Scientist: The starting design is an antibody Fv against a peptidase S12 Pab87-related C-terminal domain-containing protein from Bacteroidota, possibly just one domain of it.

Target: MLDQYIGVYSSNQVPIKLTITKSGHTLIVQATGQAANQLEPSEKDTFKLEKAGIVLSFDPQEKTMVLKQGGGEFTFTKE

Starting design: VH: EVQLQESGPSLVKPSQTLSLTCSVTGDSVTSDSWSWIRKFPGNKLEYMGYIDDDGDTYYHPSLKSRISITRDTSKNQYYLQLNSVTTEDTATYYCASDDSFVWGAGTTVTVSS VL: DIVLTQSPATLSVTPGDSVSLSCRASQSIIVALHWYQQKSHESPRLLIKYLARRESGIPSRFSGSGSGTDFTLSINSVETEDFGMYFCQQNQDDLWTFGGGTKLEIK

Computed backbone of the complex, before any changes:
């Protein structure tokens, strides 16, 4: 269920927040102050946004998410 | 600590092939993505392309017809070949580690008759 | 391609001044925006990676800030060793791009 991913995620490693919402059967990601974008499912708990070069990997039980971009890997925690 | 060192000719004639070597120490050439970057007169930087840990390459679209990046894992080196050079290819050429953001010292190549 | 535009092109200051260098991106950048210093006859040196993460060995007077399309490198109390060129760079996708640079020079 997509509802398990919904929330506002923040990180100690980078000074941004990512807001995850749902539109129909699609997850939507929005960084603070930026445009919202649709995520594409990839693998279990993993979603991509190709035009921004990101991969989001969720752990719903731990309420965490890992952002990968530009060779970097950053852990976010659901607020 | 990873270190990179460029080597090759400082002068190449127009229409020839520019060939440069990057020697890598402190890391394996198979454990990172390794790039070539050049700095033109006037301080403009251009990312030319990379070779990844699997040996797959990606090239800047403007160079794709002329560029080749290869490696030799036994020598822990990777290479730039740029075909059919013109005076517009005159630049300082750097090799770099994409994962650690470490650059070599750079080598200046002049393309002139 | 993501175009990075740096301003000002030249910044003349006295040691002890605090300065801000601007980098504006043509598209939003989520985290993959980095800052380098390059002195004459040297290779670029990484200062700040991923918006605000200072590289090991870089003095605390250097800091990065900003998000989206507007990014800033701040130098608090410039020292004589800080004069040189400063570049922003992005690697959000496979293709790195660089700003045109800001020259920090002594007034």
């Amino acid at each position: 269920m997509l509802d398990q991913y919904i929330g506002v995620y923040s990180s100690n490693q980078v000074p941004i927040k990512l807001t995850i919402t749902k539109s129909g059967h699609t997850l939507i990601v929005q960084a603070t102050g930026q445009a919202a974008n649709q995520l594409e499912p990839s693998e279990k708990d993993t979603f991509k946004l190709e035009k921004a070069g990101i991969v989001l990997s969720f752990d719903p039980q731990e309420k965490t998410m890992v952002l990968k971009q530009g060779g970097g890997e950053f852990t976010f925690t659901k607020e | 600590e990873v270190q990179l060192q460029e080597s090759g000719p400082s002068l190449v004639k127009p229409s020839q092939t520019l060939s440069l070597t990057c020697s890598v120490t402190g890391d394996s050439v198979t454990s990172d993505s390794w790039s070539w970057i050049r700095k033109f007169p006037g301080n403009k930087l251009e990312y030319m392309g990379y070779i990844d840990d699997d040996g797959d390459t990606y090239y800047h679209p403007s160079l794709k017809s002329r560029i080749s990046i290869t490696r030799d894992t036994s020598k822990n080196q990777y290479y730039l070949q740029l075909n059919s050079v013109t005076t517009e290819d005159t630049a300082t050429y750097y090799c770099a580690s994409d994962d650690s953001f470490v650059w070599g010292a750079g080598t200046t190549v002049t393309v002139s008759s | 391609d993501i175009v990075l535009t740096q301003s000002p092109a030249t910044l003349s200051v006295t040691p002890g001044d605090s300065v801000s260098l601007s980098c504006r991106a043509s598209q939003s950048i989520i985290v993959a925006l980095h800052w380098y210093q390059q002195k004459s006859h040297e290779s670029p040196r990484l200062l700040i990676k991923y918006l605000a993460r200072r590289e090991s060995g870089i003095p605390s007077r250097f800091s990065g800030s900003g998000s989206g399309t507007d990014f800033t490198l701040s130098i608090n109390s410039v020292e004589t060793e800080d004069f040189g060129m400063y570049f922003c760079q992005q690697n959000q996708d496979d293709l790195w791009t660089f700003g045109g640079g800001t020259k920090l020079e002594i007034k």

How does it sit?

Colleague: All structures and binding outcomes here are model predictions, not assay measurements. Numbering is sequential along each chain, not by an antibody scheme.

The light chain makes the contacts. In CDR-L1, Val31 nestles among target Val14, Ile16, Leu67, Gln69 and Phe74, while Val31 and Ala32 hydrogen-bond to that glutamine through their backbones. CDR-L2 covers target Pro15, Phe74 and the Gly70 to Gly72 turn. In CDR-L3, Asn91 meets target Gly70, and Gln92 touches target Ala52 and hydrogen-bonds to Gln69.

Scientist: What does light L95P do? Leu95, in CDR-L3, has no lasting target contact.

Colleague: It is predicted to weaken binding, so the starting design remains the parent, the best so far. Proline makes no lasting contact either, so contacts don't explain this. It may constrain the loop unfavorably.

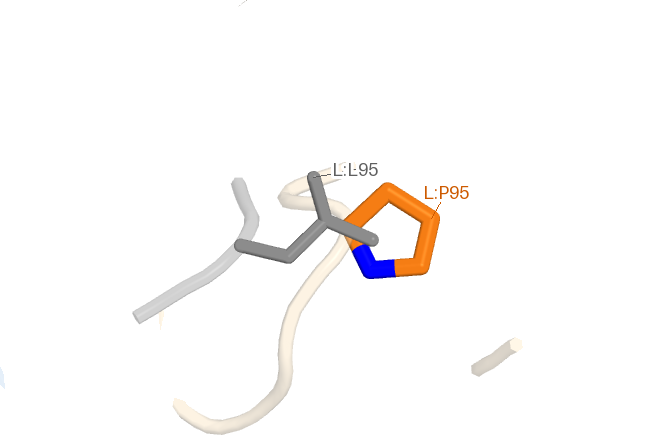
Light L95P, with the old side chain gray and the new orange; target residues, blue in close-ups, are too distant to appear. These views use one predicted model apiece and draw its polar contacts as dashes; some don't hold up in repeat predictions, and the text doesn't count them.

Scientist: And light S28Q + R53N? Ser28 touches target Gln34, and Arg53 lies against target Phe74.

Colleague: The pair is predicted to boost binding and becomes the parent. Gln28 still touches target Gln34, while Asn53 trades the Phe74 contact for a hydrogen bond to target Gln13's backbone. That bond may help, but this step can't separate the mutations.

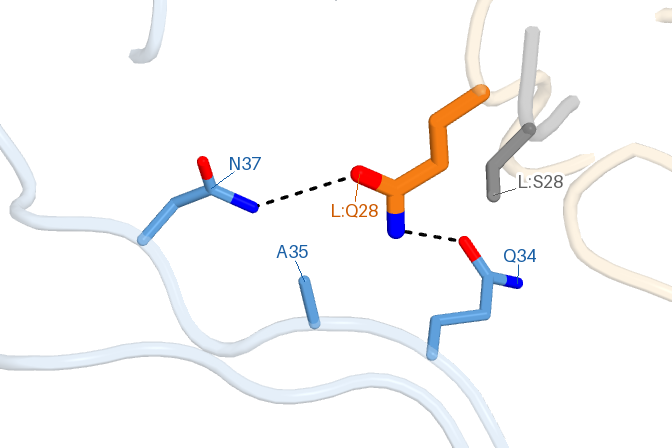
Light S28Q with target Gln34, Ala35 and Asn37.

Scientist: Next is light V31G + N91Y. Val31 fills the hydrophobic patch, and Asn91 hydrogen-bonds to target Gly70's backbone.

Colleague: This is predicted to be very harmful, and the model finds no reliable placement for the antibody. Glycine could leave the patch unfilled, and tyrosine could crowd the turn. Either or both may be responsible.

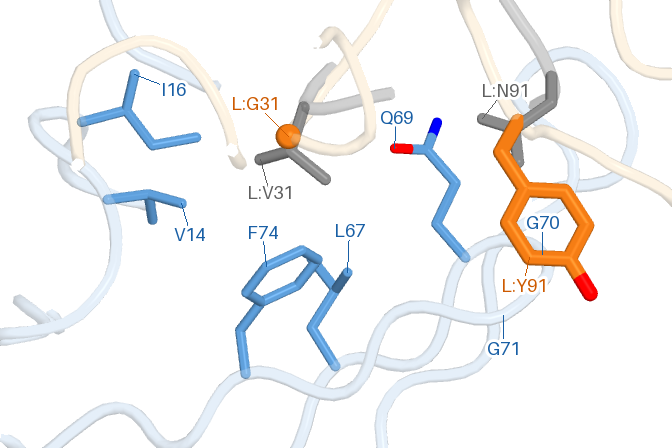
Light V31G + N91Y with target Val14, Ile16, Leu67, Gln69, Gly70, Gly71 and Phe74.

Scientist: What about light Y50H? Tyr50 hydrogen-bonds to the backbones of target Gly70 and Gly72, and rests against Gly72 and Phe74.

Colleague: Binding is predicted to weaken sharply, with no trustworthy pose. Histidine is probably too short to reach the backbone as tyrosine's hydroxyl does while covering Phe74.

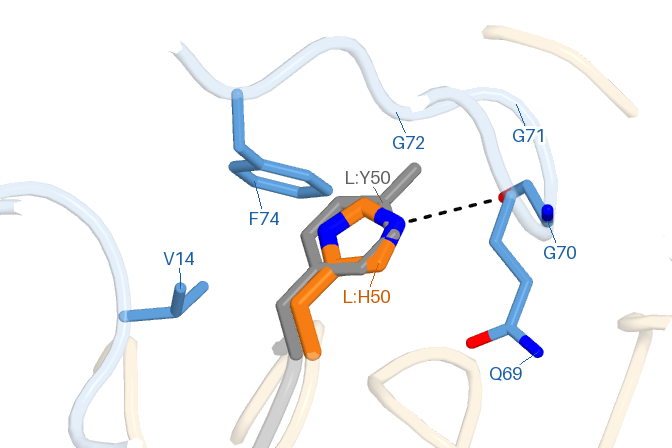
Light Y50H with target Val14, Gln69 through Gly72, and Phe74.

Scientist: Take light I29V + N91P. Ile29 has no consistent target contact, and Asn91 bonds to target Gly70.

Colleague: Together they are predicted to diminish binding. Val29 grazes target Gln34 and Gln69. Pro91 touches Gly70 without the hydrogen bond, and light Gln92 loses its hold on Gln69. Proline cannot donate a hydrogen bond and may reshape the loop, though Val29 could contribute too.

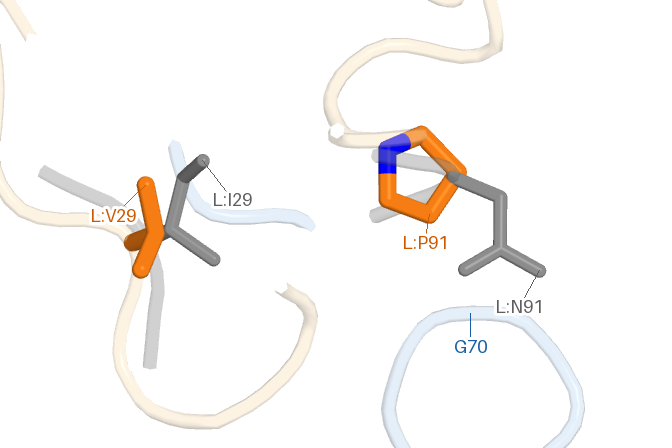
Light I29V + N91P with target Gly70.

Scientist: How does light L51R fare? Leu51 rests on target Pro15.

Colleague: It is predicted to be severely harmful. Arg51 only brushes target Pro15, Ile16 and Gln34. Light Gln28 gains contact and a backbone hydrogen bond with target Ala35, but light Val31 loses target Ile16. A charged side chain seems a poor cover for this nonpolar surface.

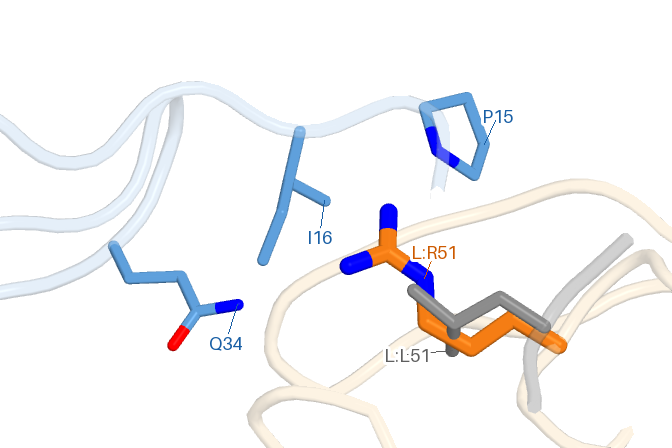
Light L51R with target Pro15, Ile16 and Gln34.

Scientist: Now light I30R + A52S. In the parent, Ile30 contacts target Ile54 and Gln69, and light Ala52 touches target Pro15.

Colleague: The pair is predicted to diminish binding greatly, leaving the pose uncertain. Burying arginine's charge beside target Ile54 could be costly, but neither mutation is isolated here.

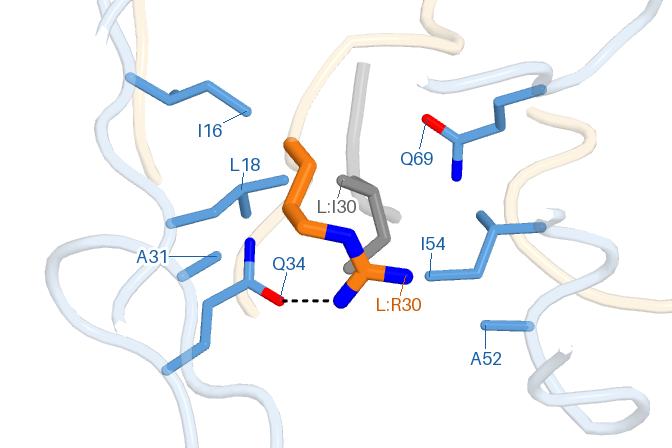
Light I30R with target Ile16, Leu18, Ala31, Gln34, Ala52, Ile54 and Gln69.

Scientist: What of light A52K, replacing that alanine against target Pro15?

Colleague: This step is predicted to be harmful. Lys52 still touches Pro15, so no lost contact explains it. Its length or charge may be awkward there.

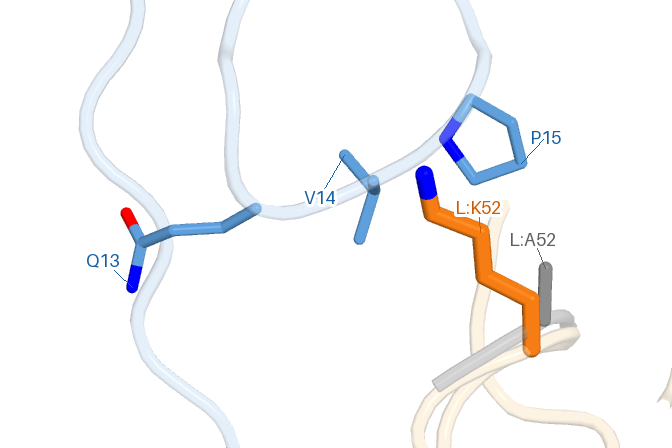
Light A52K with target Gln13, Val14 and Pro15.

Scientist: And light Y50R, replacing the tyrosine on the target's glycine turn and Phe74?

Colleague: It is predicted to weaken binding drastically, and no dependable pose emerges. Arginine has length and hydrogen-bond donors, but lacks the rigid aromatic ring. Taken with histidine, this suggests the site needs both tyrosine's ring and its hydroxyl.

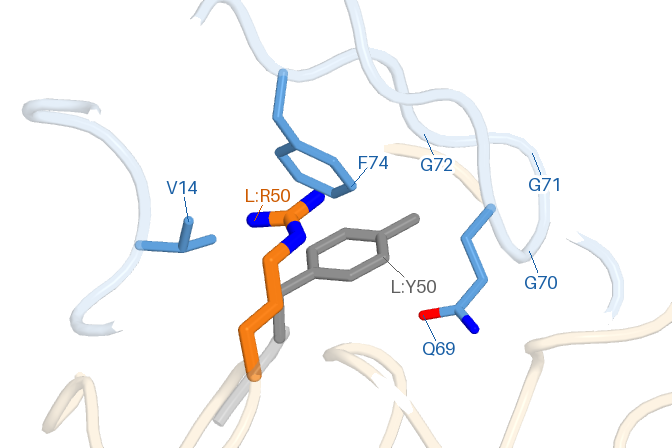
Light Y50R with target Val14, Gln69 through Gly72, and Phe74.

Scientist: Light Q28S restores the original serine where Gln28 touches target Gln34. What happens?

Colleague: The reversal is predicted to be harmless but no improvement, so Gln28 stays. Ser28 only skims Gln34. This suggests light R53N supplied most of the earlier pair's gain.

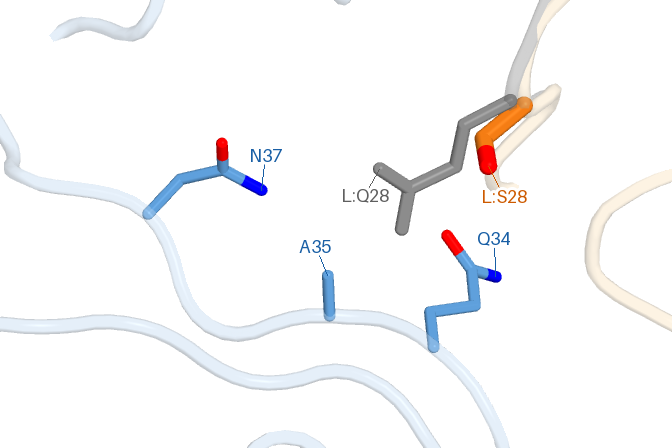
Light Q28S with target Gln34, Ala35 and Asn37.

Scientist: What about light I30L, where the isoleucine meets target Ile54 and Gln69?

Colleague: It is predicted to strengthen binding and joins the parent. Leu30 keeps target Ile54 and exchanges Gln69 for Ile16 and Leu67. Leucine branches farther from the backbone, which probably lets it settle deeper among these hydrophobic side chains.

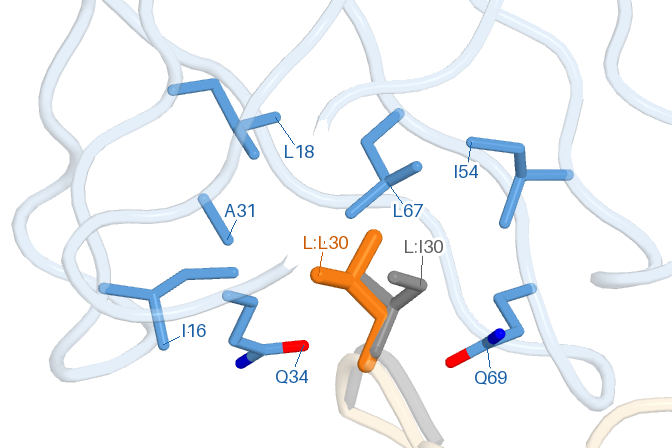
Light I30L with target Ile16, Leu18, Ala31, Gln34, Ile54, Leu67 and Gln69.

Scientist: Then light L51K, at the leucine covering target Pro15?

Colleague: That is predicted to diminish binding steeply. Lys51 loses Pro15 and only grazes target Ile16. As with arginine, a flexible, charged side chain seems unable to replace leucine's nonpolar contact.

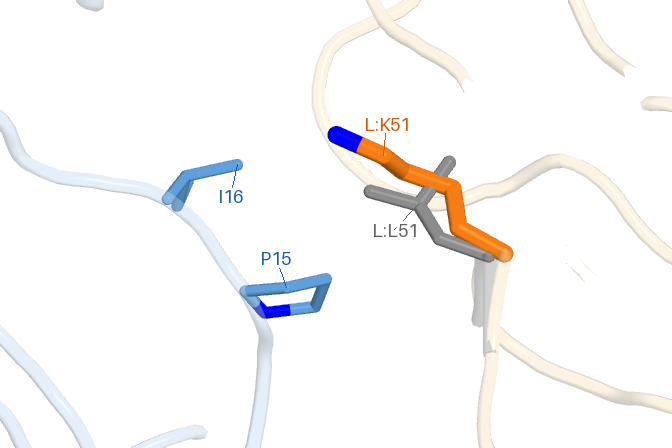
Light L51K with target Pro15 and Ile16.

Scientist: How about light D93S? Asp93, in CDR-L3, makes no lasting target contact.

Colleague: This mutation is predicted to be helpful and is carried forward. Ser93 has no lasting contact either, so the cause is unclear. Removing the charge or easing the loop beside light Gln92 might matter.

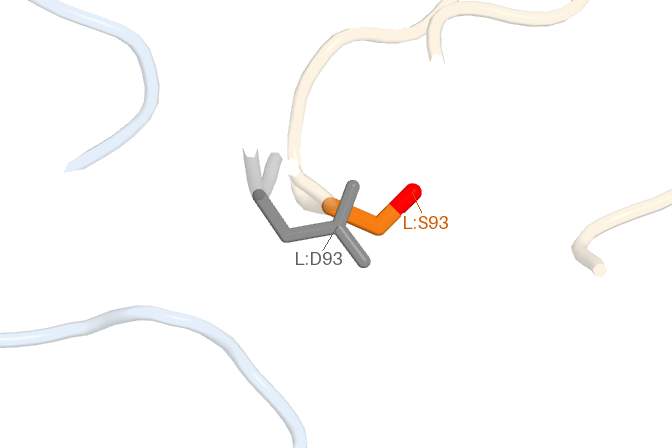
Light D93S, with no target residue near enough to draw.

Scientist: Consider heavy F101V + light V31I. Phe101, in CDR-H3, has no consistent target contact, while Val31 occupies the hydrophobic patch and bonds to target Gln69.

Colleague: The combination is predicted to be strongly harmful. Heavy Val101 stays off the target, and light Ile31 keeps valine's contacts. Light Tyr50 gains a hydrogen bond to target Gln69's backbone, while light Asn91 stops resting against Gly70. These shifts hardly explain so large a loss. Isoleucine might crowd the patch, or losing phenylalanine might disturb how the heavy and light chains pair.

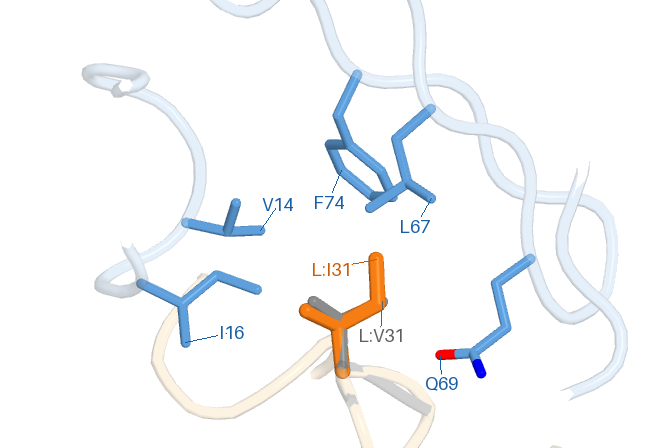
Light V31I with target Val14, Ile16, Leu67, Gln69 and Phe74.

Scientist: What does light A52S do alone, at the alanine touching target Pro15?

Colleague: It is predicted to be harmless, without a gain, so alanine stays. Ser52 touches Pro15 only faintly, and a small side chain seems sufficient. That points to light I30R as the likelier cause of the earlier pair's loss, although the parent has since changed.

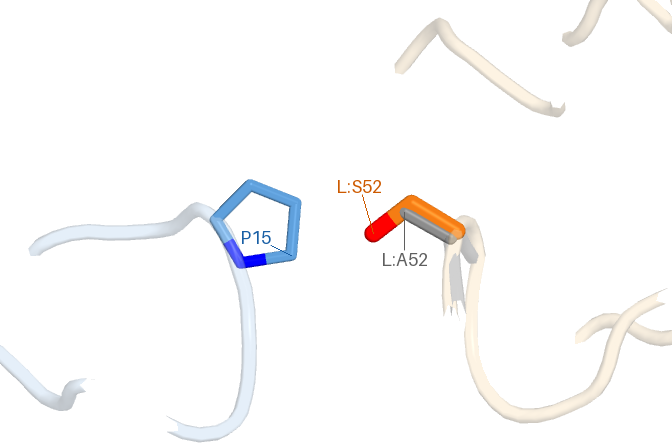
Light A52S with target Pro15.

Scientist: And light Q28S in this parent? Gln28 now touches target Gln34 and also hydrogen-bonds to Ala35's backbone.

Colleague: Here it is predicted to weaken binding. Ser28 hydrogen-bonds to target Gln34 but loses Ala35, probably for lack of reach. Glutamine now has a bond it lacked at the earlier reversal, which may explain the different outcomes.

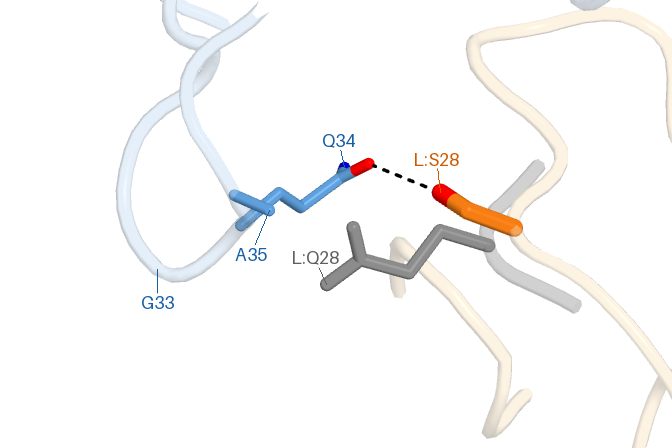
Light Q28S with target Gly33, Gln34 and Ala35.

Scientist: What about light E55D? Glu55, in CDR-L2, makes no regular target contact.

Colleague: Binding is predicted to be essentially unchanged, and the parent stands. Asp55 keeps the charge and also stays off the target, so the shortening probably matters little.

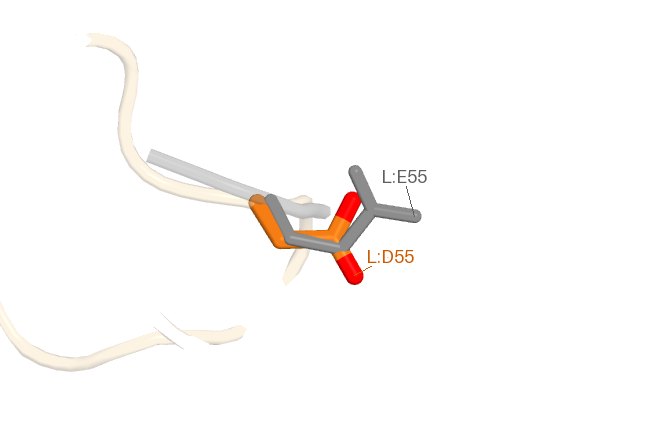
Light E55D, with no target residue near enough to draw.

Scientist: And light N53Q, where Asn53 hydrogen-bonds to target Gln13's backbone?

Colleague: It is predicted to be neutral, so asparagine stays. Gln53 makes the same bond, suggesting that the amide matters more than its exact length.

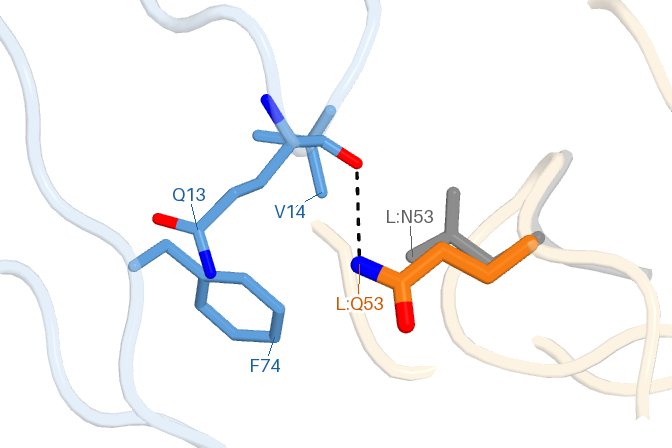
Light N53Q with target Gln13, Val14 and Phe74.

Scientist: Which design is best overall?

Colleague: The one carrying light S28Q + I30L + R53N + D93S, with the heavy chain unchanged. It is predicted to bind far more strongly than the start, and its interface is modelled with confidence.

Final design: VH: EVQLQESGPSLVKPSQTLSLTCSVTGDSVTSDSWSWIRKFPGNKLEYMGYIDDDGDTYYHPSLKSRISITRDTSKNQYYLQLNSVTTEDTATYYCASDDSFVWGAGTTVTVSS VL: DIVLTQSPATLSVTPGDSVSLSCRASQQILVALHWYQQKSHESPRLLIKYLANRESGIPSRFSGSGSGTDFTLSINSVETEDFGMYFCQQNQSDLWTFGGGTKLEIK

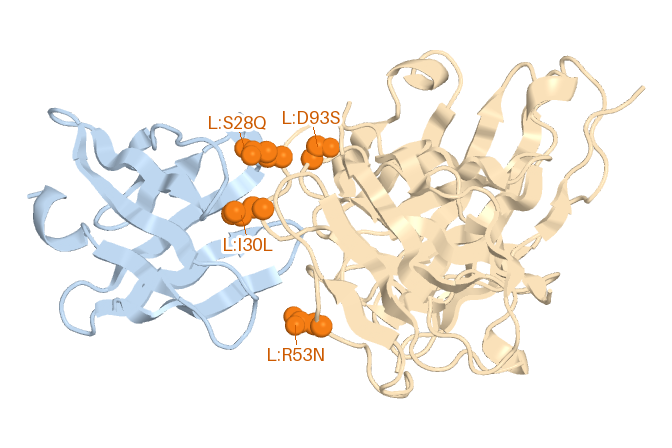
The whole final complex, with the target pale blue, the binder pale orange and side chains that differ from the start as orange spheres.

Scientist: So what does this target want from a binder?

Colleague: The predictions favor nonpolar side chains at the center: light Leu30 and Val31 in the patch formed by target Val14, Ile16, Ile54, Leu67 and Phe74, with light Leu51 and a small residue at light 52 over target Pro15. Light Tyr50 supplies a ring against Phe74 and hydrogen bonds to the glycine turn.

Around that center they favor neutral hydrogen-bonding groups: light Gln28 to target Ala35, asparagine or glutamine at light 53 to target Gln13, light Asn91 to target Gly70, and light Gln92 and the CDR-L1 backbone to target Gln69. Serine is preferred to aspartate at light 93.

They disfavor histidine or arginine at light 50, long positive side chains at light 51, 52 and probably 30, and proline at light 95. Changes at light 31, light 91 and heavy 101 also call for caution, although those losses all come from paired mutations.